The target was General stress protein 26 from Hyphomicrobiales.

Target sequence: MSDDTLDTFWKLVKDVHTCMMTTRDGNHLRARPMAPLFDETTHEIRFLTQLSSHKTDELASNPDCNLAFANPSKGDYVSVSGQAYLTQDRKLIDLLWKDDFKAWFKNGKDDPDVGVIRVVPAQAEYWDSNGALKQAWEVFKAKHSDTQPDMGENKKLSP

Starting nanobody (VHH), numbered sequentially along the chain: EVQLVESGGGVVQPGGSLRLSCAASGFTLPPLIKYWYRQAAGIERELIARITIDGYKKYVDSVKGRFTISRDNSENTMYLQMNSLRAEDTGLYYCAAFAEIPEIGGTRLYWGQGTLVTVSS

All structures and binding changes here came from computational predictions, and none was measured.

The first candidate carried Y35F in the binder's CDR1, where the tyrosine hydrogen-bonded to target D57 and lay against both D57 and A60. Swapping in Y35F was predicted to leave the nanobody a far weaker binder than the reference, meaning the best design so far, which remained the starting sequence. The variant could not be placed reliably on the target. Phenylalanine is tyrosine without its hydroxyl, so the lost bond to D57 was the likely cause.

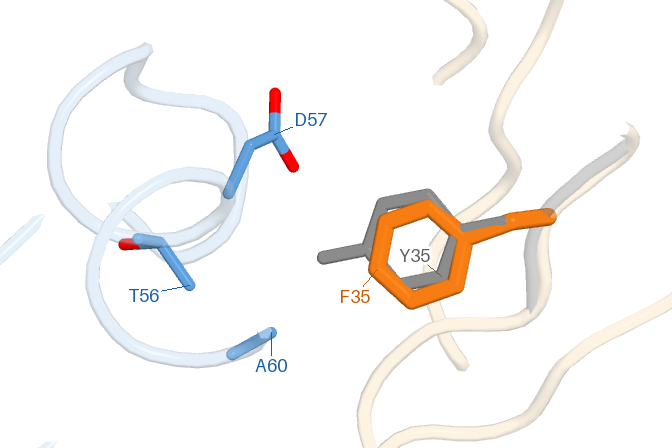
Y35F laid onto the earlier pose, with the old side chain in gray, the new one in orange and target T56, D57 and A60 in blue. Each close-up shows one of several predicted models, with close polar atoms joined by dashes; the text goes by what most predictions agree on, which may be fewer bonds.

Next came F98V in CDR3, replacing a ring that rested on target A60 and L86. Owing to F98V, the modelled complex weakened, and the reference was kept. No dependable binding geometry emerged. Valine is hydrophobic too, but it probably could not cover this nonpolar patch as the broad ring had.

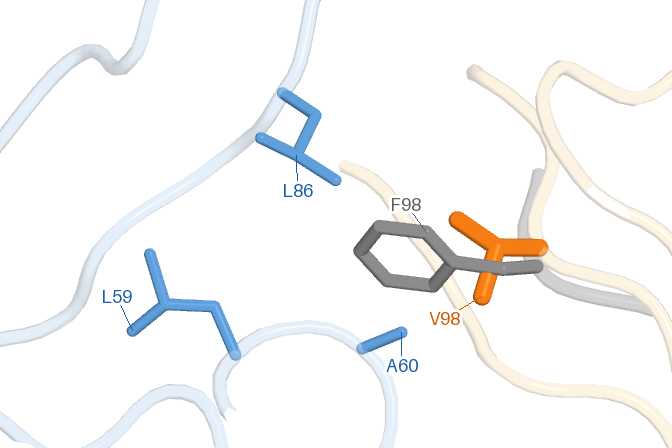
F98V with target L59, A60 and L86.

In CDR2, Y56V replaced a tyrosine that leaned on target S52 and D113. What Y56V did to predicted binding was strengthen it, and this candidate became the reference. The valine kept the contact with S52 and gave up the one with D113. A compact side chain may have fitted more easily beside the target's acidic loop, although the contacts alone did not explain the gain.

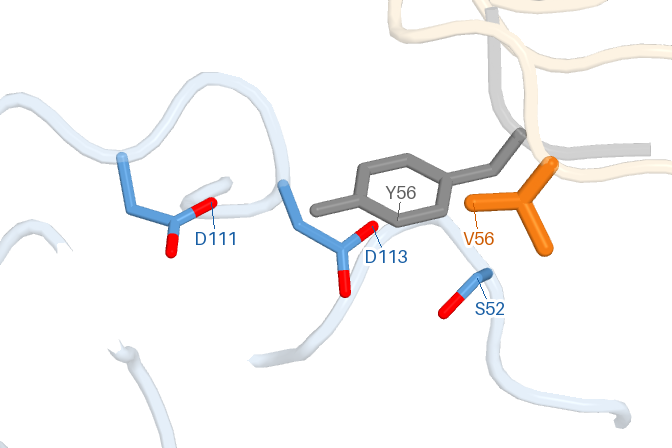
Y56V with target S52, D111 and D113.

On that background, K34M changed a CDR1 lysine that had no lasting contact with the target. Swapping in K34M gave a stronger predicted binder, so it joined Y56V in the reference. The methionine made no lasting contact either. Any benefit was presumably indirect, perhaps through an uncharged side chain packing better within the nanobody next to its own Y35.

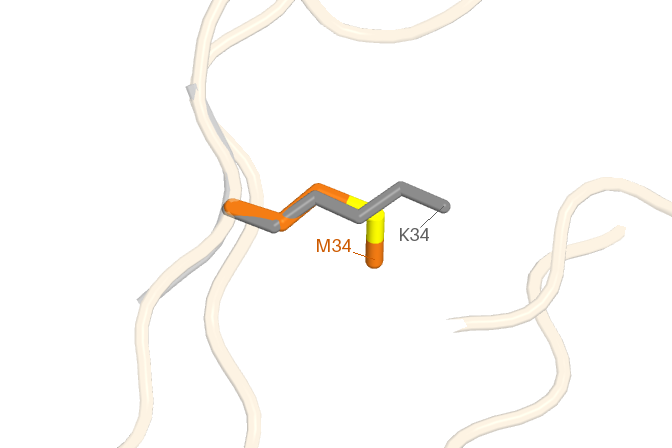
K34M, with no target residue near enough to be drawn.

G106Y put a tyrosine into CDR3 in place of a glycine that only grazed target Y85. Owing to this mutation, the computed complex weakened greatly, and the glycine stayed. The prediction settled on no clear arrangement of the two proteins. Glycine takes little room and allows unusual backbone angles, and the loop may have needed either property.

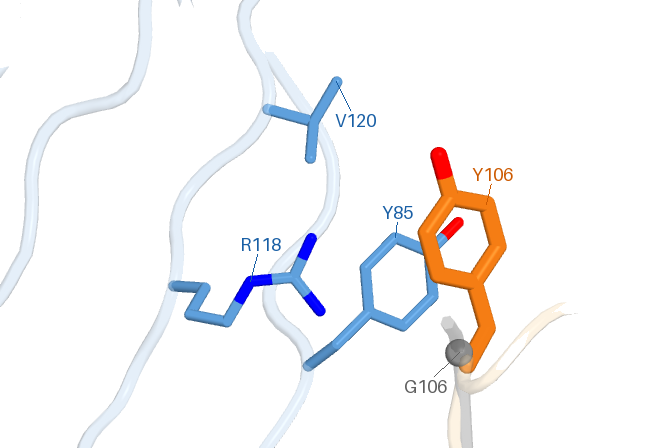
G106Y laid onto the earlier pose, beside target Y85, R118 and V120.

R50Q altered a CDR2 arginine that formed a salt bridge with target D57, pressed against target S52 and hydrogen-bonded to that serine's backbone. What R50Q did to expected binding was weaken it sharply, and it was dropped. There was no trustworthy pose from which to read new contacts. Glutamine can donate hydrogen bonds, but it is shorter and neutral, so the loss probably reflected both reach and charge.

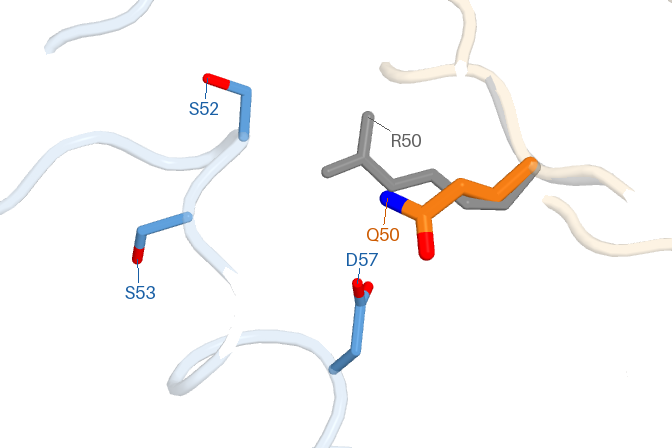
R50Q laid onto the earlier pose, beside target S52, S53 and D57.

The next candidate carried E100T in CDR3, where the glutamate lay against T87, on a target strand, and hydrogen-bonded to it. Swapping in E100T left a much weaker binder in the prediction, and the reference stood. How the variant would sit remained uncertain. Threonine, though polar, was likely too short to reproduce the bond made by the glutamate.

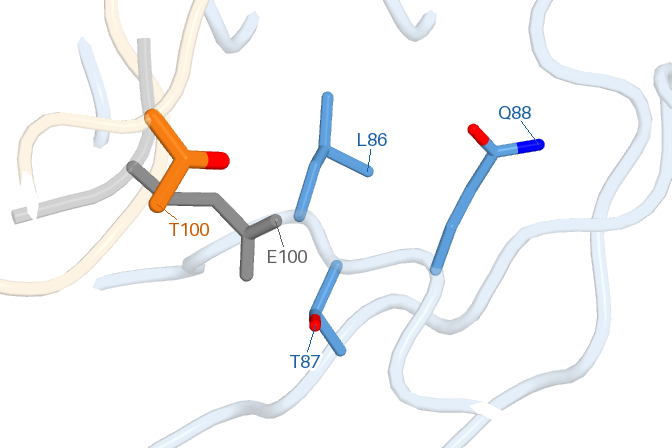
E100T with target L86, T87 and Q88.

K58N changed a CDR2 lysine that had hydrogen-bonded to target H54 in the starting design, but only brushed H54 and D57 in the current reference. Owing to K58N, the predicted complex weakened, and the lysine was retained. The asparagine made a glancing contact with target S52, and the nanobody shifted on the target. Since the lysine's own contacts were slight, that shift may have mattered more than their loss.

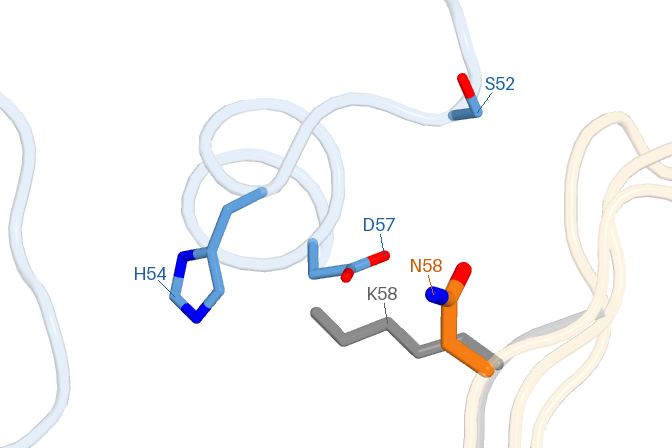
K58N with target S52, H54 and D57.

R50W placed a tryptophan where the binder's arginine linked target D57 and the backbone of target S52. Its effect on modelled binding was to weaken it severely, leaving the reference unchanged. No convincing bound arrangement was found. Tryptophan is large and has a hydrogen-bond donor, but its rigid, neutral ring offers no salt bridge, which suggested that bulk could not stand in for arginine's chemistry.

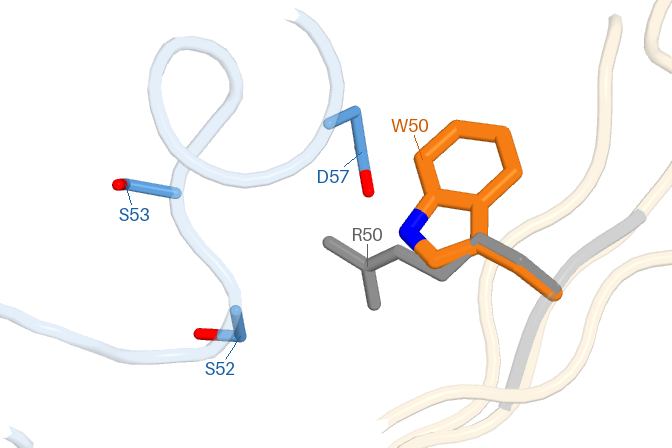
R50W laid onto the earlier pose, beside target S52, S53 and D57.

In CDR3, L109F enlarged a leucine that lightly touched A60 and S61 on a target helix. Swapping in L109F was predicted to make the nanobody a far weaker binder, and the mutation was not kept. Its placement on the target was unresolved. A light contact need not mean spare room, and the flat ring may have been hard to accommodate here.

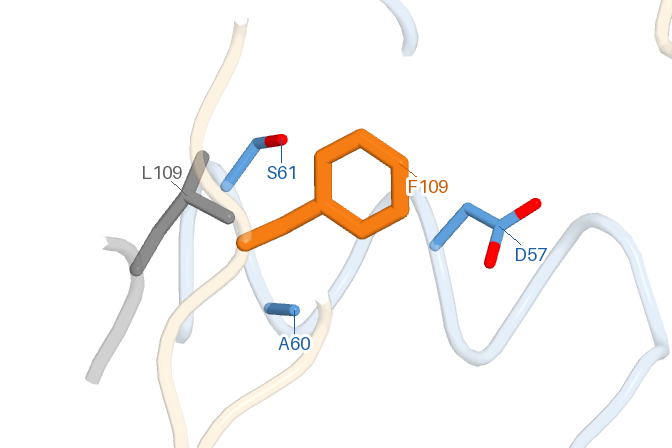
L109F with target D57, A60 and S61.

With R50H, histidine replaced the CDR2 arginine that engaged target S52 and D57. Owing to R50H, the computed complex became much weaker, so the arginine stayed. The model offered no reliable geometry. Histidine is shorter and mostly uncharged at neutral pH. Together with glutamine and tryptophan, it pointed to a need for a long, positive side chain able to reach both partners.

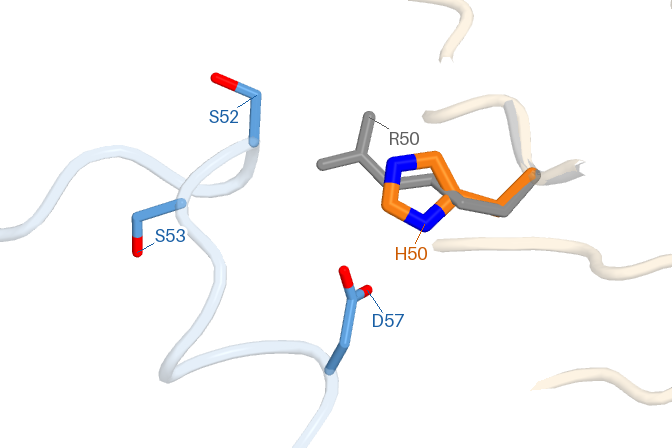
R50H laid onto the earlier pose, beside target S52, S53 and D57.

G106D introduced an aspartate at the CDR3 glycine that skimmed target Y85. What G106D did to predicted binding was weaken it greatly, and the reference held. The new contacts could not be established. Because an acidic residue and an aromatic one had both fared badly, limited space or backbone freedom seemed a better explanation than charge.

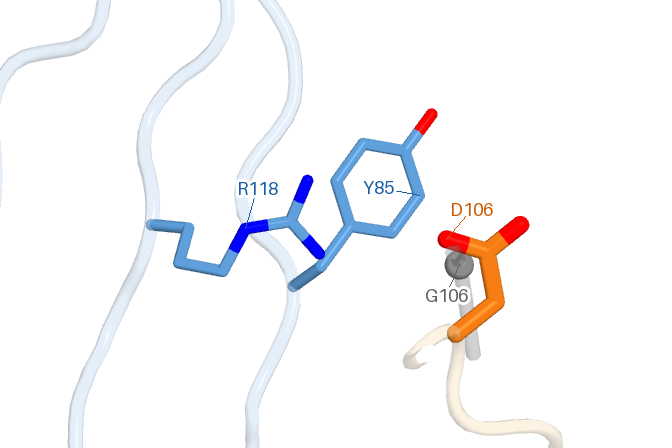
G106D with target Y85 and R118.

T52R exchanged the binder's CDR2 threonine, which sat against target S52, for an arginine. Swapping in T52R left a far weaker binder in the model, and it was set aside. The variant had no well-defined position on the target. Although an arginine might in principle pair with target D113, its length probably crowded a spot that suited a small residue.

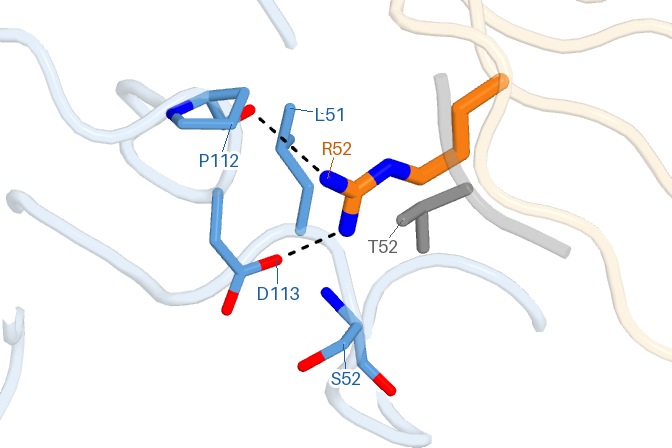
T52R with target L51, S52, P112 and D113.

F98I put isoleucine in place of the CDR3 ring that spanned target A60 and L86. Owing to F98I, the predicted complex weakened sharply, and the phenylalanine remained. No pose was secure enough to interpret. Isoleucine and valine both branch close to the backbone and lack a flat face, so shape likely mattered as well as hydrophobicity. The contacts did not explain why isoleucine cost more, and the two were judged against different references.

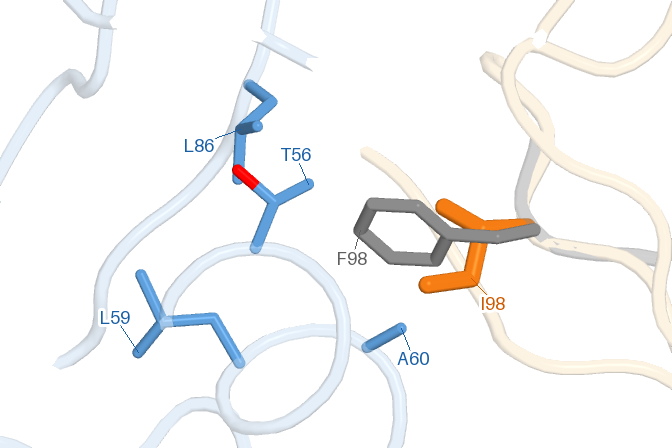
F98I laid onto the earlier pose, beside target T56, L59, A60 and L86.

D54G removed the side chain of a CDR2 aspartate that rested on target P112. What D54G did to computed binding was strengthen it greatly, and it joined Y56V and K34M in the reference. The glycine only just reached P112, so more contact at this position was not the explanation. In the starting design the aspartate had lain near target D111 and D113, and removing it plausibly relieved repulsion between negative charges. Glycine may also have eased the turn of the loop.

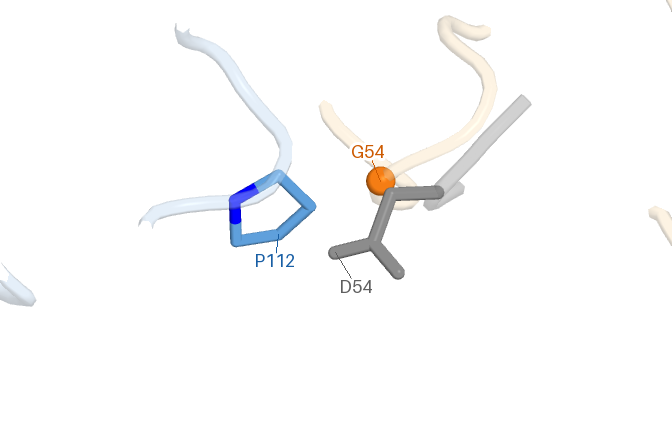
D54G with target P112.

The following candidate carried K58H, at a CDR2 lysine that by now only grazed target H54. Swapping in K58H left an about equally good predicted binder, and the reference kept its lysine. The histidine had no persistent contact with the target. The lysine thus seemed dispensable in this background, and the earlier setback may have been particular to asparagine or to that reference.

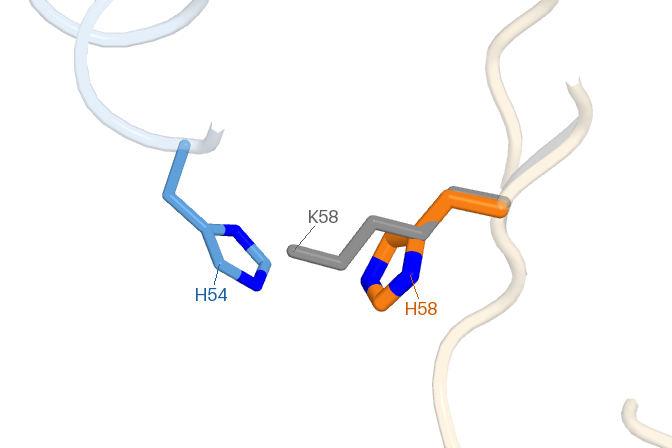
K58H with target H54.

L109Y placed a tyrosine at the CDR3 leucine that brushed target A60 and S61. Owing to L109Y, the modelled complex weakened, and the mutation was discarded. The tyrosine settled against A60, but the nanobody moved and its Y35 lost contact with that same alanine. The new contact apparently came at the expense of an established one, consistent with rings fitting poorly here.

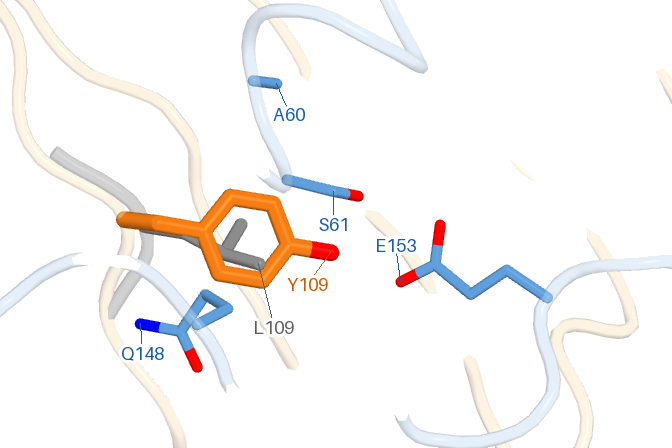
L109Y with the old binder laid onto the new pose, beside target A60, S61, Q148 and E153.

L109I exchanged the same leucine, at the edge of target A60 and S61, for its isomer. What L109I did to predicted binding was leave it about as it was, so the reference did not change. The isoleucine made only faint contact with A60. The position seemed to accept an aliphatic side chain of this size with either branching pattern.

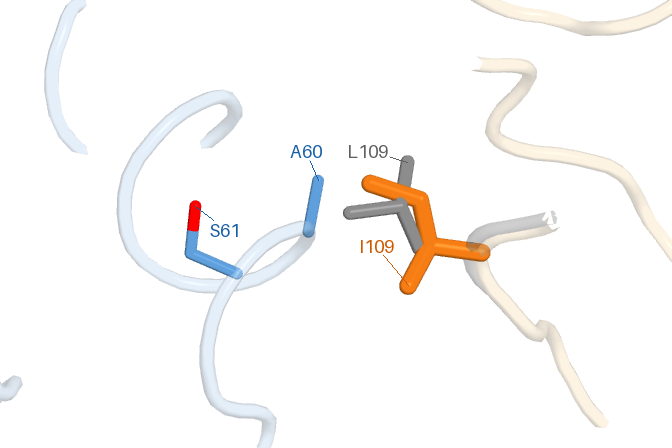
L109I with target A60 and S61.

The best design overall carried K34M, D54G and Y56V. It was predicted to bind far better than the starting nanobody, and its interface was modelled with confidence.

Final sequence: EVQLVESGGGVVQPGGSLRLSCAASGFTLPPLIMYWYRQAAGIERELIARITIGGVKKYVDSVKGRFTISRDNSENTMYLQMNSLRAEDTGLYYCAAFAEIPEIGGTRLYWGQGTLVTVSS

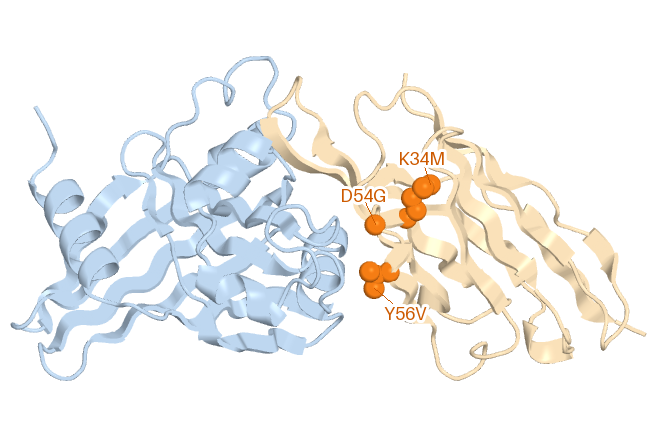
The whole final complex, with the target in pale blue, the binder in pale orange and the side chains that differ from the start as orange spheres.

Taken together, the predictions favored a binder that met target D57 with two polar partners: a tyrosine at binder position 35 to supply a hydroxyl, and an arginine at 50 to form the salt bridge while also bonding to the backbone of target S52. They also favored a phenylalanine at 98 across target A60 and L86, and a glutamate at 100 reaching target T87. Every replacement tried at these positions lowered predicted binding. In the final model, binder L32 also lay against target L86 and Q88, binder I33 met target T56, and binder T107 hydrogen-bonded to the backbone of target L86, though no mutation tested their importance.

Around that core, the predictions favored modest side chains on the binder: threonine at 52, glycine at 54 and 106, valine at 56, and leucine or isoleucine at 109. Methionine was preferred to lysine at 34 despite having no steady contact with the target, while 58 accepted lysine or histidine. They argued against asparagine at 58, a long arginine at 52, added side chains at 106, aromatic rings at 56 and 109, and an acidic residue at 54, facing the target loop that carried D111 and D113.